Nanobody mutations at the surface of a STAS domain

The target is a STAS domain-containing protein from Sphingomonadaceae: MMRKIVLPARCDRAAAEALLPEFQAALGAGPLSVDASETRQIGQAMLQLLLSARRTGDGATITPSPALLDAARLTGLENALFEGNTV

The starting nanobody, numbered sequentially along its chain, is: QVQLQESGGGLVQAGGSLRLSCAASGSISSIYMSGWYRQAPGKEREFVAAISRDGLTFYADSVKGRFTISRDNAKNTVYLQMNSLKPEDTAVYYCAVALDRSRGFDYWGQGTQVTVSS

Here is the predicted structure of the unmutated complex.
């Protein structure tokens, strides 16, 4: 069974703070799925929370949106979040 | 406005390879990012790979090192080369496009079945 956290369309600092307890509760509760498919805007606080989720506990699988992919590229986090390759 | 058609799916034994194609038509000059998602029966749709207009590629952990996304701009076609296939790769594969960085993947193909037997 995989725990799932759904990100909102606007992932600013307030959204990250509101979701922090859910990420904390997922630690050690098995694999985590983060659904960011509806995210249109994402800020630095949420990016750091996603990075932490990838690095801790049983890991996390992130389902991205274009906004998240683009933000990861612009901040140099694409490998940490997705392990992308250039073609 | 944009129509997508996947092809290249089929039945293959574990360890084999397949190459999926996604041909785009319509208002294609505005495509910002193209991607592949997949959905197995009883599971949620999951991200597989994406390629930006600038050529940067992104992969899910489960496919890294085995799958390669690429693009042929002259044919308006995006490819997914899938090597070292495993039974857990069995799913319907969908291609999707986003028209700009502030939108989601709003356009989707009908999907192509990939079945990997052990």
């Amino acid at each position: 069974m995989m725990r799932k956290i759904v990100l909102p369309a606007r992932c600013d600092r307030a959204a990250a703070e509101a979701l922090l307890p859910e990420f904390q509760a997922a630690l050690g509760a098995g694999p985590l799925s983060v659904d960011a498919s509806e995210t249109r805007q994402i800020g630095q606080a949420m990016l750091q929370l996603l990075l932490s989720a990838r690095r801790t506990g049983d890991g996390a699988t992130i389902t991205p949106s274009p906004a998240l992919l683009d933000a990861a590229r612009l901040t140099g986090l694409e490998n940490a979040l997705f392990e992308g390759n250039t073609v | 406005q944009v129509q997508l058609q996947e092809s290249g799916g089929g039945l293959v034994q574990a360890g084999g390879s397949l190459r999926l194609s996604c041909a785009a038509s319509g208002s294609i000059s505005s495509i910002y990012m193209s991607g592949w998602y997949r959905q197995a029966p009883g599971k949620e749709r999951e991200f597989v790979a994406a390629i930006s207009r600038d050529g940067l590629t992104f992969y899910a952990d489960s496919v890294k090192g085995r799958f390669t996304i690429s693009r042929d701009n002259a044919k308006n076609t995006v490819y997914l080369q899938m090597n070292s296939l495993k039974p857990e790769d069995t799913a319907v594969y969908y291609c999707a496009v986003a028209l700009d960085r502030s939108r989601g993947f709003d356009y989707w193909g009908q999907g192509t079945q990939v079945t990997v037997s052990s």

All structures and outcomes here are computed predictions, untested by experiment.

The first variant is Asp106Lys, in the nanobody's CDR3, where the aspartate forms a salt bridge with the target's Arg40. Relative to the starting design, which serves as the template, this mutation is likely to be highly detrimental to binding. No reliable pose emerges, perhaps because the lysine sets a positive charge against the arginine.

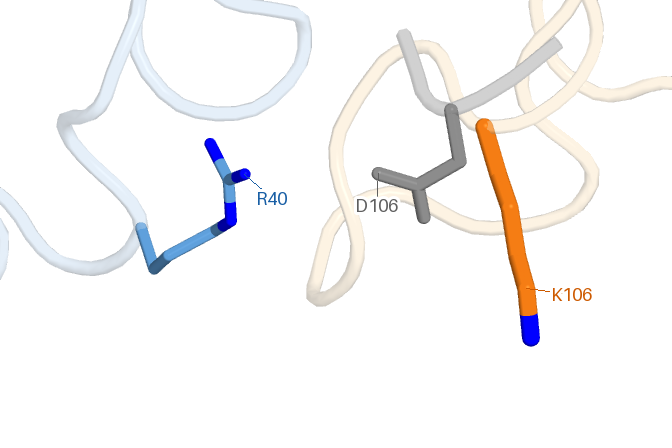
Asp106Lys near the target's Arg40, with the old side chain in gray, the new one in orange and target residues in blue. Dashes in these pictures mark polar contacts in a single prediction; the text counts only contacts that most of the models share.

Ala98Ser/Arg101Ala/Ser102Ala alters three CDR3 residues. Ala98 packs against the target's Pro66, Arg101 pairs with its Asp70, and Ser102 grazes its Arg40. The variant is predicted to outperform the template as a binder, and replaces it. Ser98 keeps the Pro66 contact, while both new alanines touch the target only lightly. The nanobody's Leu56 and Phe58 gain packing on the target's Glu78 and Phe82, respectively, although Met33 leaves Pro66 and the salt bridges of binder positions 101 and 106 disappear. Better seating of CDR2 may outweigh these losses, but no single mutation can be credited.

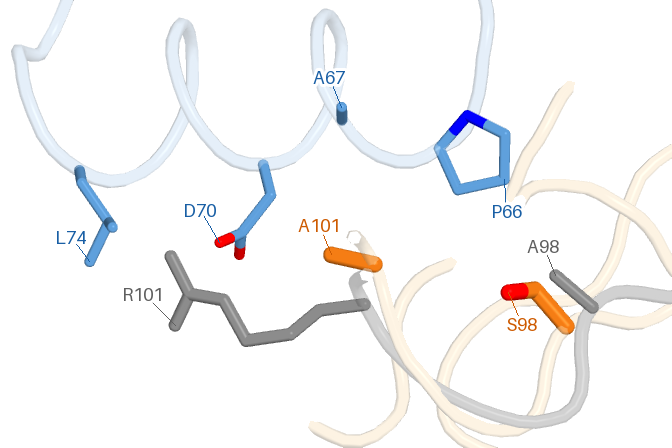
Arg101Ala and Ala98Ser with the target's Pro66, Ala67, Asp70 and Leu74.

Asp54Phe replaces a CDR2 residue that forms a salt bridge with Arg73, on a target helix. For predicted binding, the mutation is very harmful. The complex has no dependable pose, plausibly because a bulky, uncharged ring cannot stand in for the arginine's charge partner.

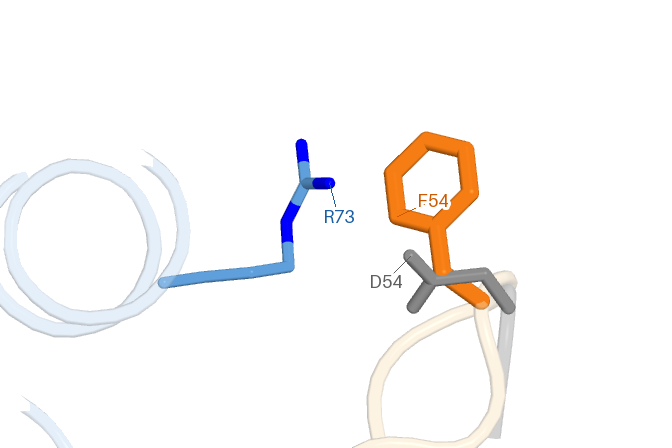
Asp54Phe laid onto the template's pose beside the target's Arg73.

Thr57Asn changes a CDR2 residue that hydrogen bonds to the backbone of the target's Asn85 through both its main chain and its side chain. Judged against the template, it confers diminished binding in the model. Its placement is uncertain. Asparagine is also polar, but its amide may not reproduce the geometry of the threonine hydroxyl.

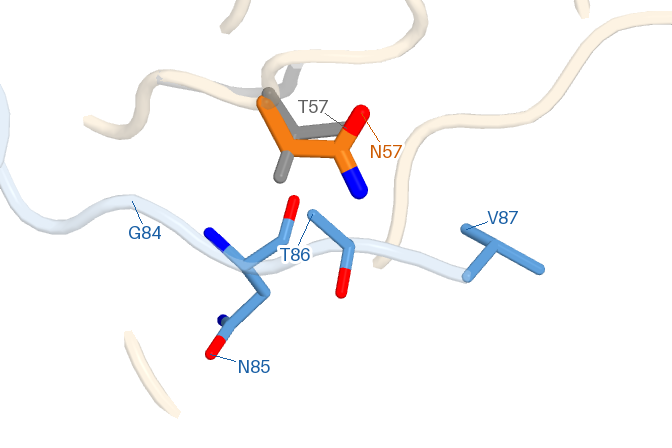
Thr57Asn laid onto the template's pose near target residues Gly84 to Val87.

Thr57Ile puts a nonpolar side chain in place of the same hydrogen-bonding threonine. With this mutation, predicted affinity falls. The pose shifts, leaving Ile57 only brushing the target's Asn85, Thr86 and Val87. CDR1 gains packing around the target's Pro64 and Pro66, but the framework loses Tyr37's hydrogen bond to the Pro64 backbone and Glu44's salt bridge to the target's Lys4. Isoleucine retains threonine's branching, so the two substitutions together suggest that the hydroxyl matters.

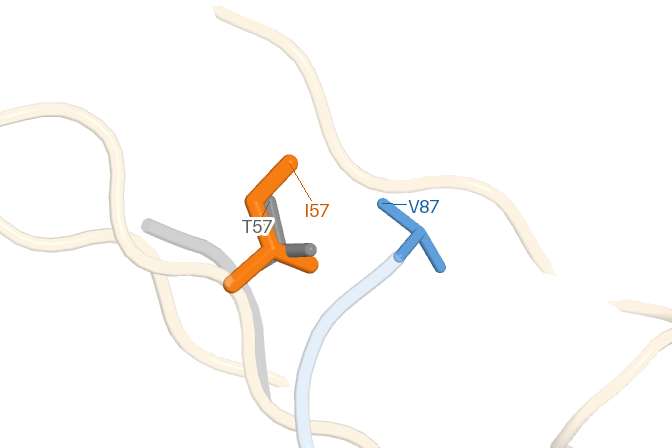
Thr57Ile near the target's Val87, with the old binder laid onto the new pose.

Phe105Met replaces a CDR3 ring that packs against Pro66 and Leu69 on the target helix. The mutation is predicted to weaken binding greatly. No credible pose is found. Methionine is hydrophobic, but its flexible chain probably covers this patch less well than a flat ring.

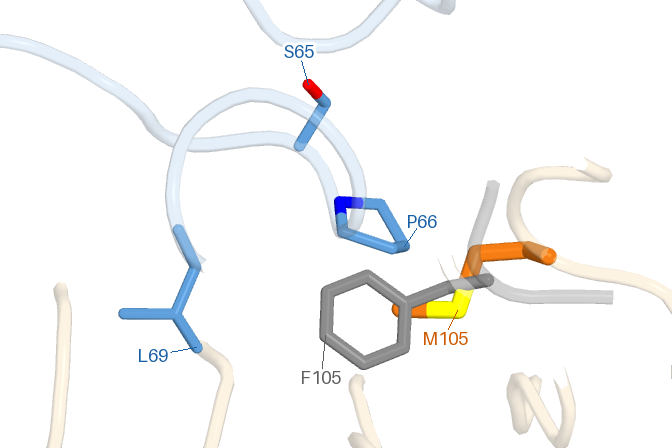
Phe105Met with the target's Ser65, Pro66 and Leu69.

Phe105Leu substitutes a branched side chain for that ring on the target's Pro66 and Leu69. Relative to the template, it is likely to be strongly detrimental. The pose is again unresolved, suggesting that hydrophobicity alone is insufficient here.

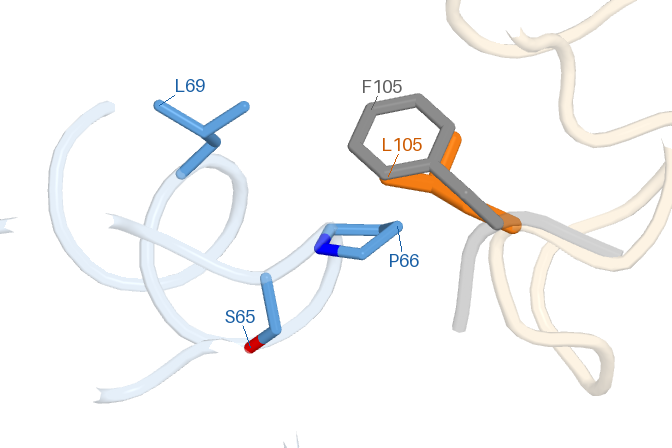
Phe105Leu laid onto the template's pose by the target's Ser65, Pro66 and Leu69.

Ser98Pro alters the CDR3 serine that rests on the target's Pro66. The template is expected to remain by far the better binder. The variant cannot be placed with confidence. Proline restricts the backbone and removes its amide hydrogen, which may distort the base of the loop.

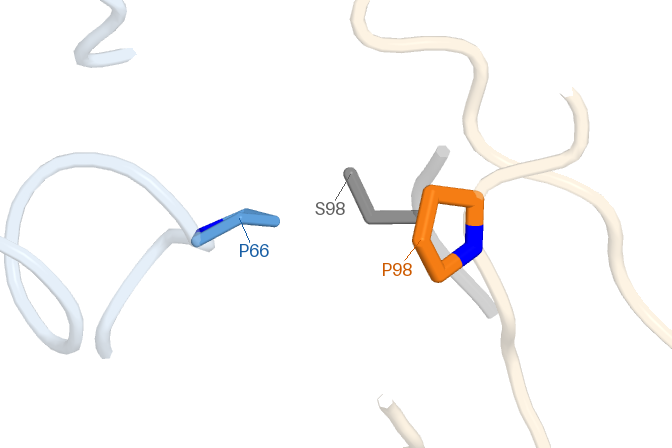
Ser98Pro laid onto the template's pose next to the target's Pro66.

Tyr32Glu changes a CDR1 residue that packs on the target's Asp70 and hydrogen bonds to both Asp70 and Arg73. For modelled binding, it is harmful. Glu32 makes only glancing contact with Arg73, and the pose moves. The nanobody's Met33 and Phe58 gain packing, but its Tyr37 hydrogen bond and Glu44 salt bridge are lost. Glutamate could suit the arginine, yet it lacks the ring and probably repels Asp70, whereas a tyrosine hydroxyl can serve both.

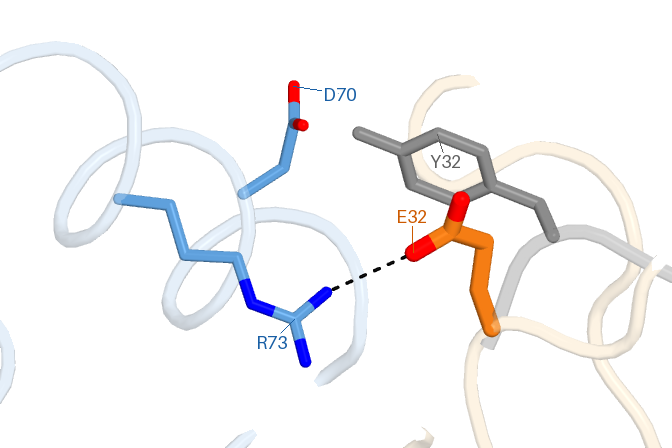
Tyr32Glu with the target's Asp70 and Arg73.

Phe105Ile returns to the CDR3 ring covering the target's Pro66 and Leu69. Judged against the template, it confers much poorer predicted binding. As with methionine and leucine, there is no trustworthy pose, which points to a need for a broad aromatic face.

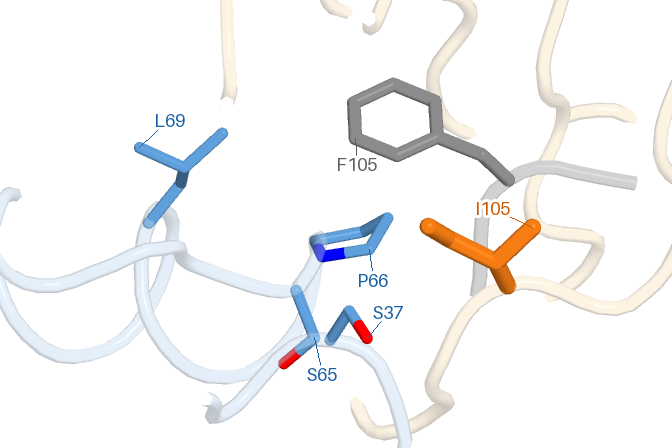
Phe105Ile with the target's Ser37, Ser65, Pro66 and Leu69.

Phe58Tyr adds a hydroxyl to a CDR2 ring packed against the target's Leu69, Glu78 and Phe82. Computed affinity falls. In a shifted pose, Tyr58 hydrogen bonds to the target's Asp70 and packs on Leu69, Arg73 and Glu78, but leaves Phe82. The nanobody gains some packing through Met33 and Phe47, while losing Asp54's salt bridge and Leu56's contact with Glu78. The new hydrogen bond seems to cost a better overall arrangement.

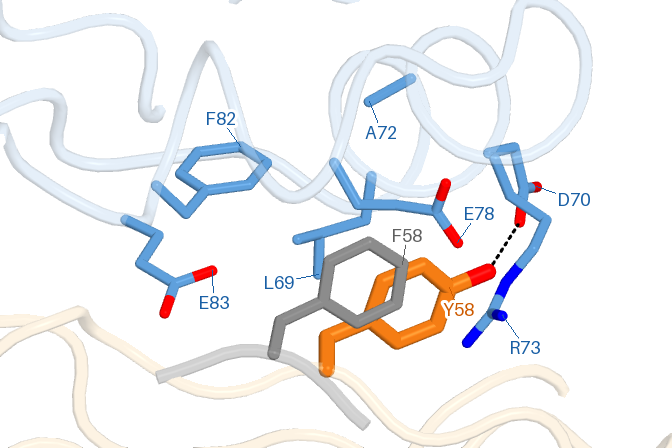
Phe58Tyr among target residues including Leu69, Asp70, Arg73, Glu78 and Phe82.

Phe58Leu places a smaller side chain at the same contact with the target's Leu69, Glu78 and Phe82. It is predicted to weaken binding. No pose is well supported, and leucine may be too short to span these residues.

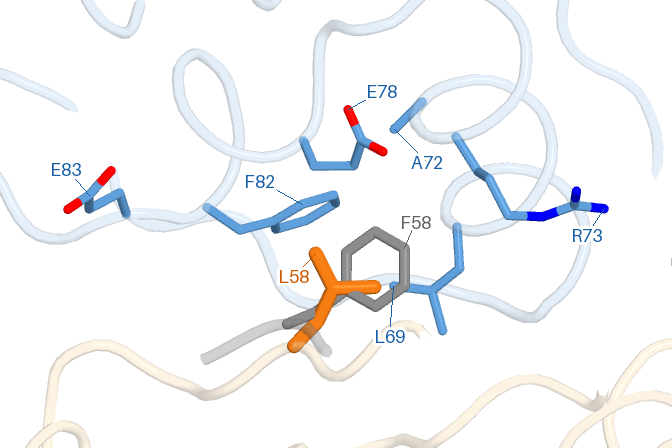
Phe58Leu among target residues including Leu69, Glu78 and Phe82.

Phe58Trp/Ser98Thr/Ala101Trp enlarges three binder residues. Phe58 occupies the site just described, Ser98 rests on the target's Pro66, and Ala101 lightly touches its Arg40, Pro66, Ala67 and Asp70. The combination is likely to be severely detrimental to binding. It yields no reliable pose. Crowding is a reasonable explanation, though the responsible mutation cannot be identified.

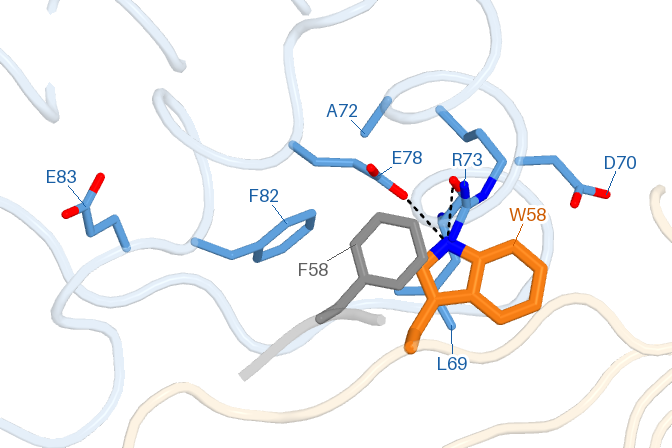
Phe58Trp among target residues including Leu69, Arg73, Glu78 and Phe82.

Tyr59Arg changes a CDR2 residue that packs on Glu83, in a target loop, and shares a backbone hydrogen bond with it. The variant is expected to outperform the template, and is carried forward. Arg59 preserves both contacts and adds a salt bridge to Glu83. Its long side chain apparently supplies the packing while also complementing the charge.

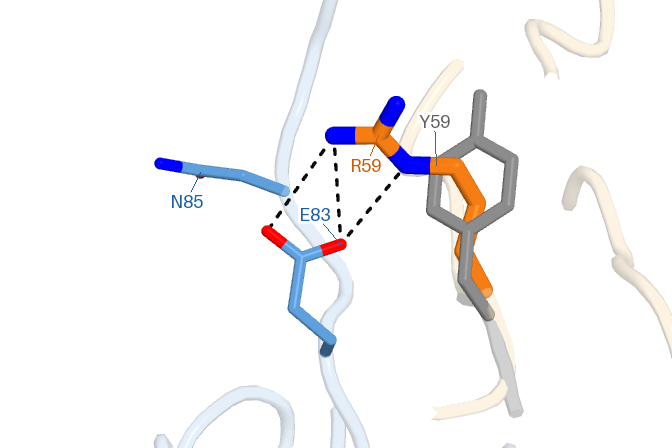
Tyr59Arg with the target's Glu83 and Asn85.

Met33Phe replaces a CDR1 residue that packs on the target's Leu69. For predicted binding, it is beneficial, and the variant becomes the template. Phe33 contacts the target's Pro66, Leu69 and Asp70, so wider coverage of the helix probably explains the gain. In the framework, Lys64 acquires a salt bridge to the target's Glu83, and Glu44 loses its packing on the target's Lys4.

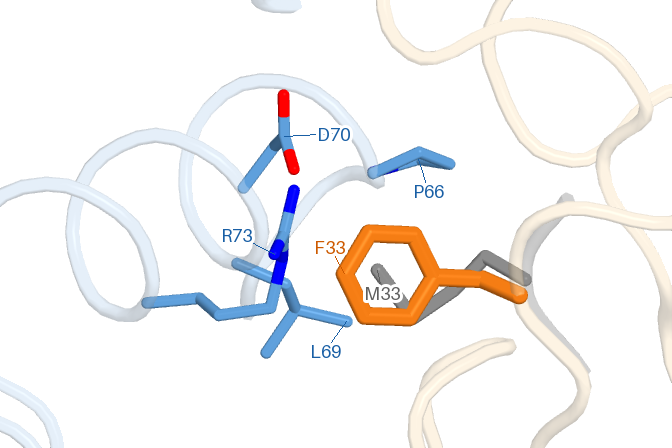
Met33Phe with the target's Pro66, Leu69, Asp70 and Arg73.

Phe105Trp enlarges the CDR3 ring lying on the target's Pro66 and Leu69. Judged against the template, it confers improved binding in the model, and is retained. Trp105 has the same partners, while the nanobody's Phe33 gives up its Pro66 contact. The contacts alone do not explain the gain, but a wider ring may cover the patch more fully, consistent with the poor predictions for nonaromatic residues here.

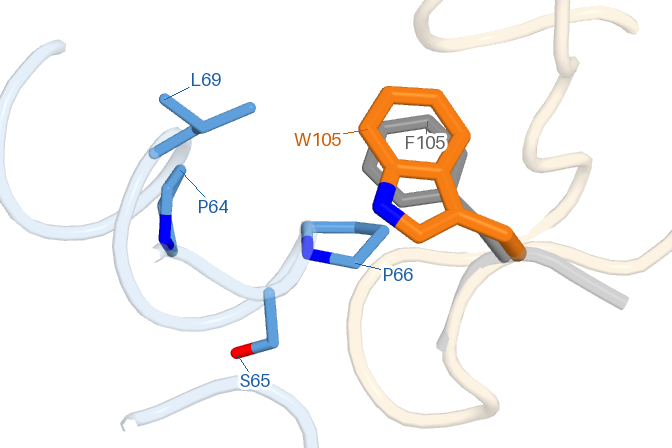
Phe105Trp with the target's Pro64, Ser65, Pro66 and Leu69.

Phe58Glu introduces a charge where the CDR2 ring meets the target's Leu69, Glu78 and Phe82. Predicted affinity falls sharply. Glu58 still touches all three. The nanobody's Phe47 and Ala50 gain contact with Leu69, and its Leu56 loses Glu78. A carboxylate is probably costly against hydrophobic residues and beside another glutamate, even when the contact partners are unchanged.

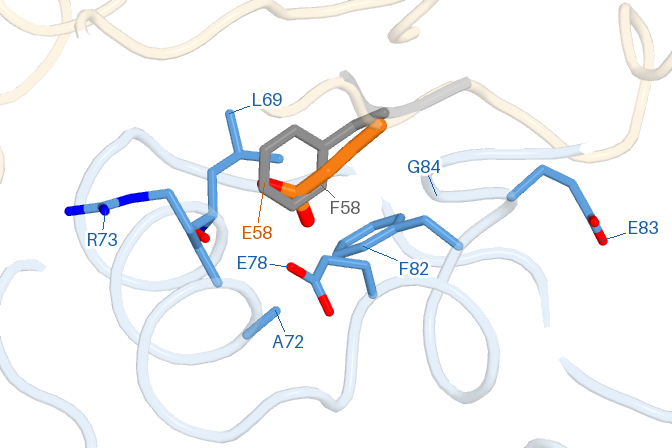
Phe58Glu among target residues including Leu69, Glu78, Phe82 and Glu83.

Leu56Phe enlarges a CDR2 residue packed on the target's Arg73 and Glu78. It is predicted to leave binding about the same, so the template keeps leucine. Phe56 maintains both contacts and reaches the target's Thr86, which suggests room for a ring but little benefit from one.

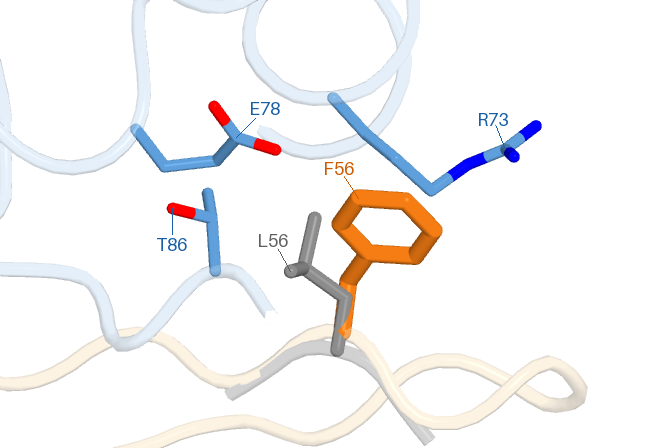
Leu56Phe with the target's Arg73, Glu78 and Thr86.

The best design overall carries Met33Phe/Tyr59Arg/Ala98Ser/Arg101Ala/Ser102Ala/Phe105Trp. Its interface is modelled with confidence, and it is predicted to bind far better than the starting nanobody.

Its sequence is: QVQLQESGGGLVQAGGSLRLSCAASGSISSIYFSGWYRQAPGKEREFVAAISRDGLTFRADSVKGRFTISRDNAKNTVYLQMNSLKPEDTAVYYCAVSLDAARGWDYWGQGTQVTVSS

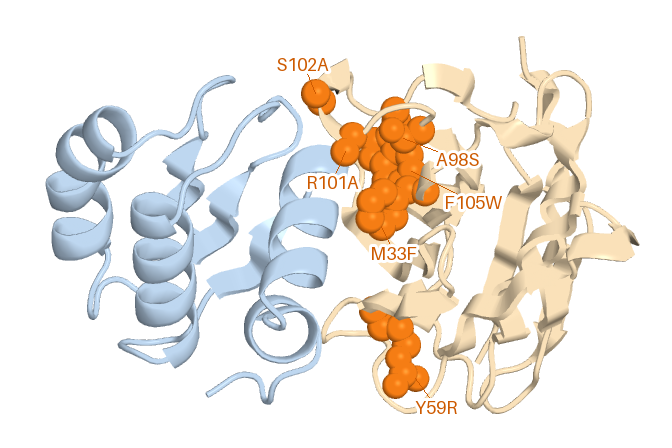
The final complex, with the target in pale blue, the binder in pale orange and side chains that differ from the start as orange spheres.

The predictions favor a binder that covers the target's Pro66, Leu69 and Phe82 with aromatic rings. On the nanobody, this means phenylalanine at 33, tryptophan at 105 and phenylalanine at 58, with framework Phe47 against the target's Pro64 and Phe82. Position 58 appears particularly selective, since smaller, hydroxylated and acidic replacements all fare worse. Position 56 accepts either leucine or phenylalanine.

Around this core, the predictions favor matched polar partners. The binder's Tyr32 serves the target's Asp70 and Arg73, its Asp54 pairs with Arg73, and its Arg59 pairs with Glu83. From the framework, Tyr37 hydrogen bonds to the target's Pro64 backbone, while Glu44 and Asp61 form salt bridges with the target's Lys4 and Arg54, respectively. Threonine is preferred at binder position 57, although its Asn85 hydrogen bonds do not appear in the final model. Small residues at 98, 101 and 102 are favored as a group, with Ala101 ending up close enough for a backbone hydrogen bond to the target's Ala67.

The changes to avoid, according to these predictions, are nonaromatic side chains at binder position 105, proline at 98, loss of the acid at 54, and simultaneous enlargement of 58, 98 and 101. Charges placed near like charges on the target, as with Lys106, Glu32 and Glu58, are also disfavored.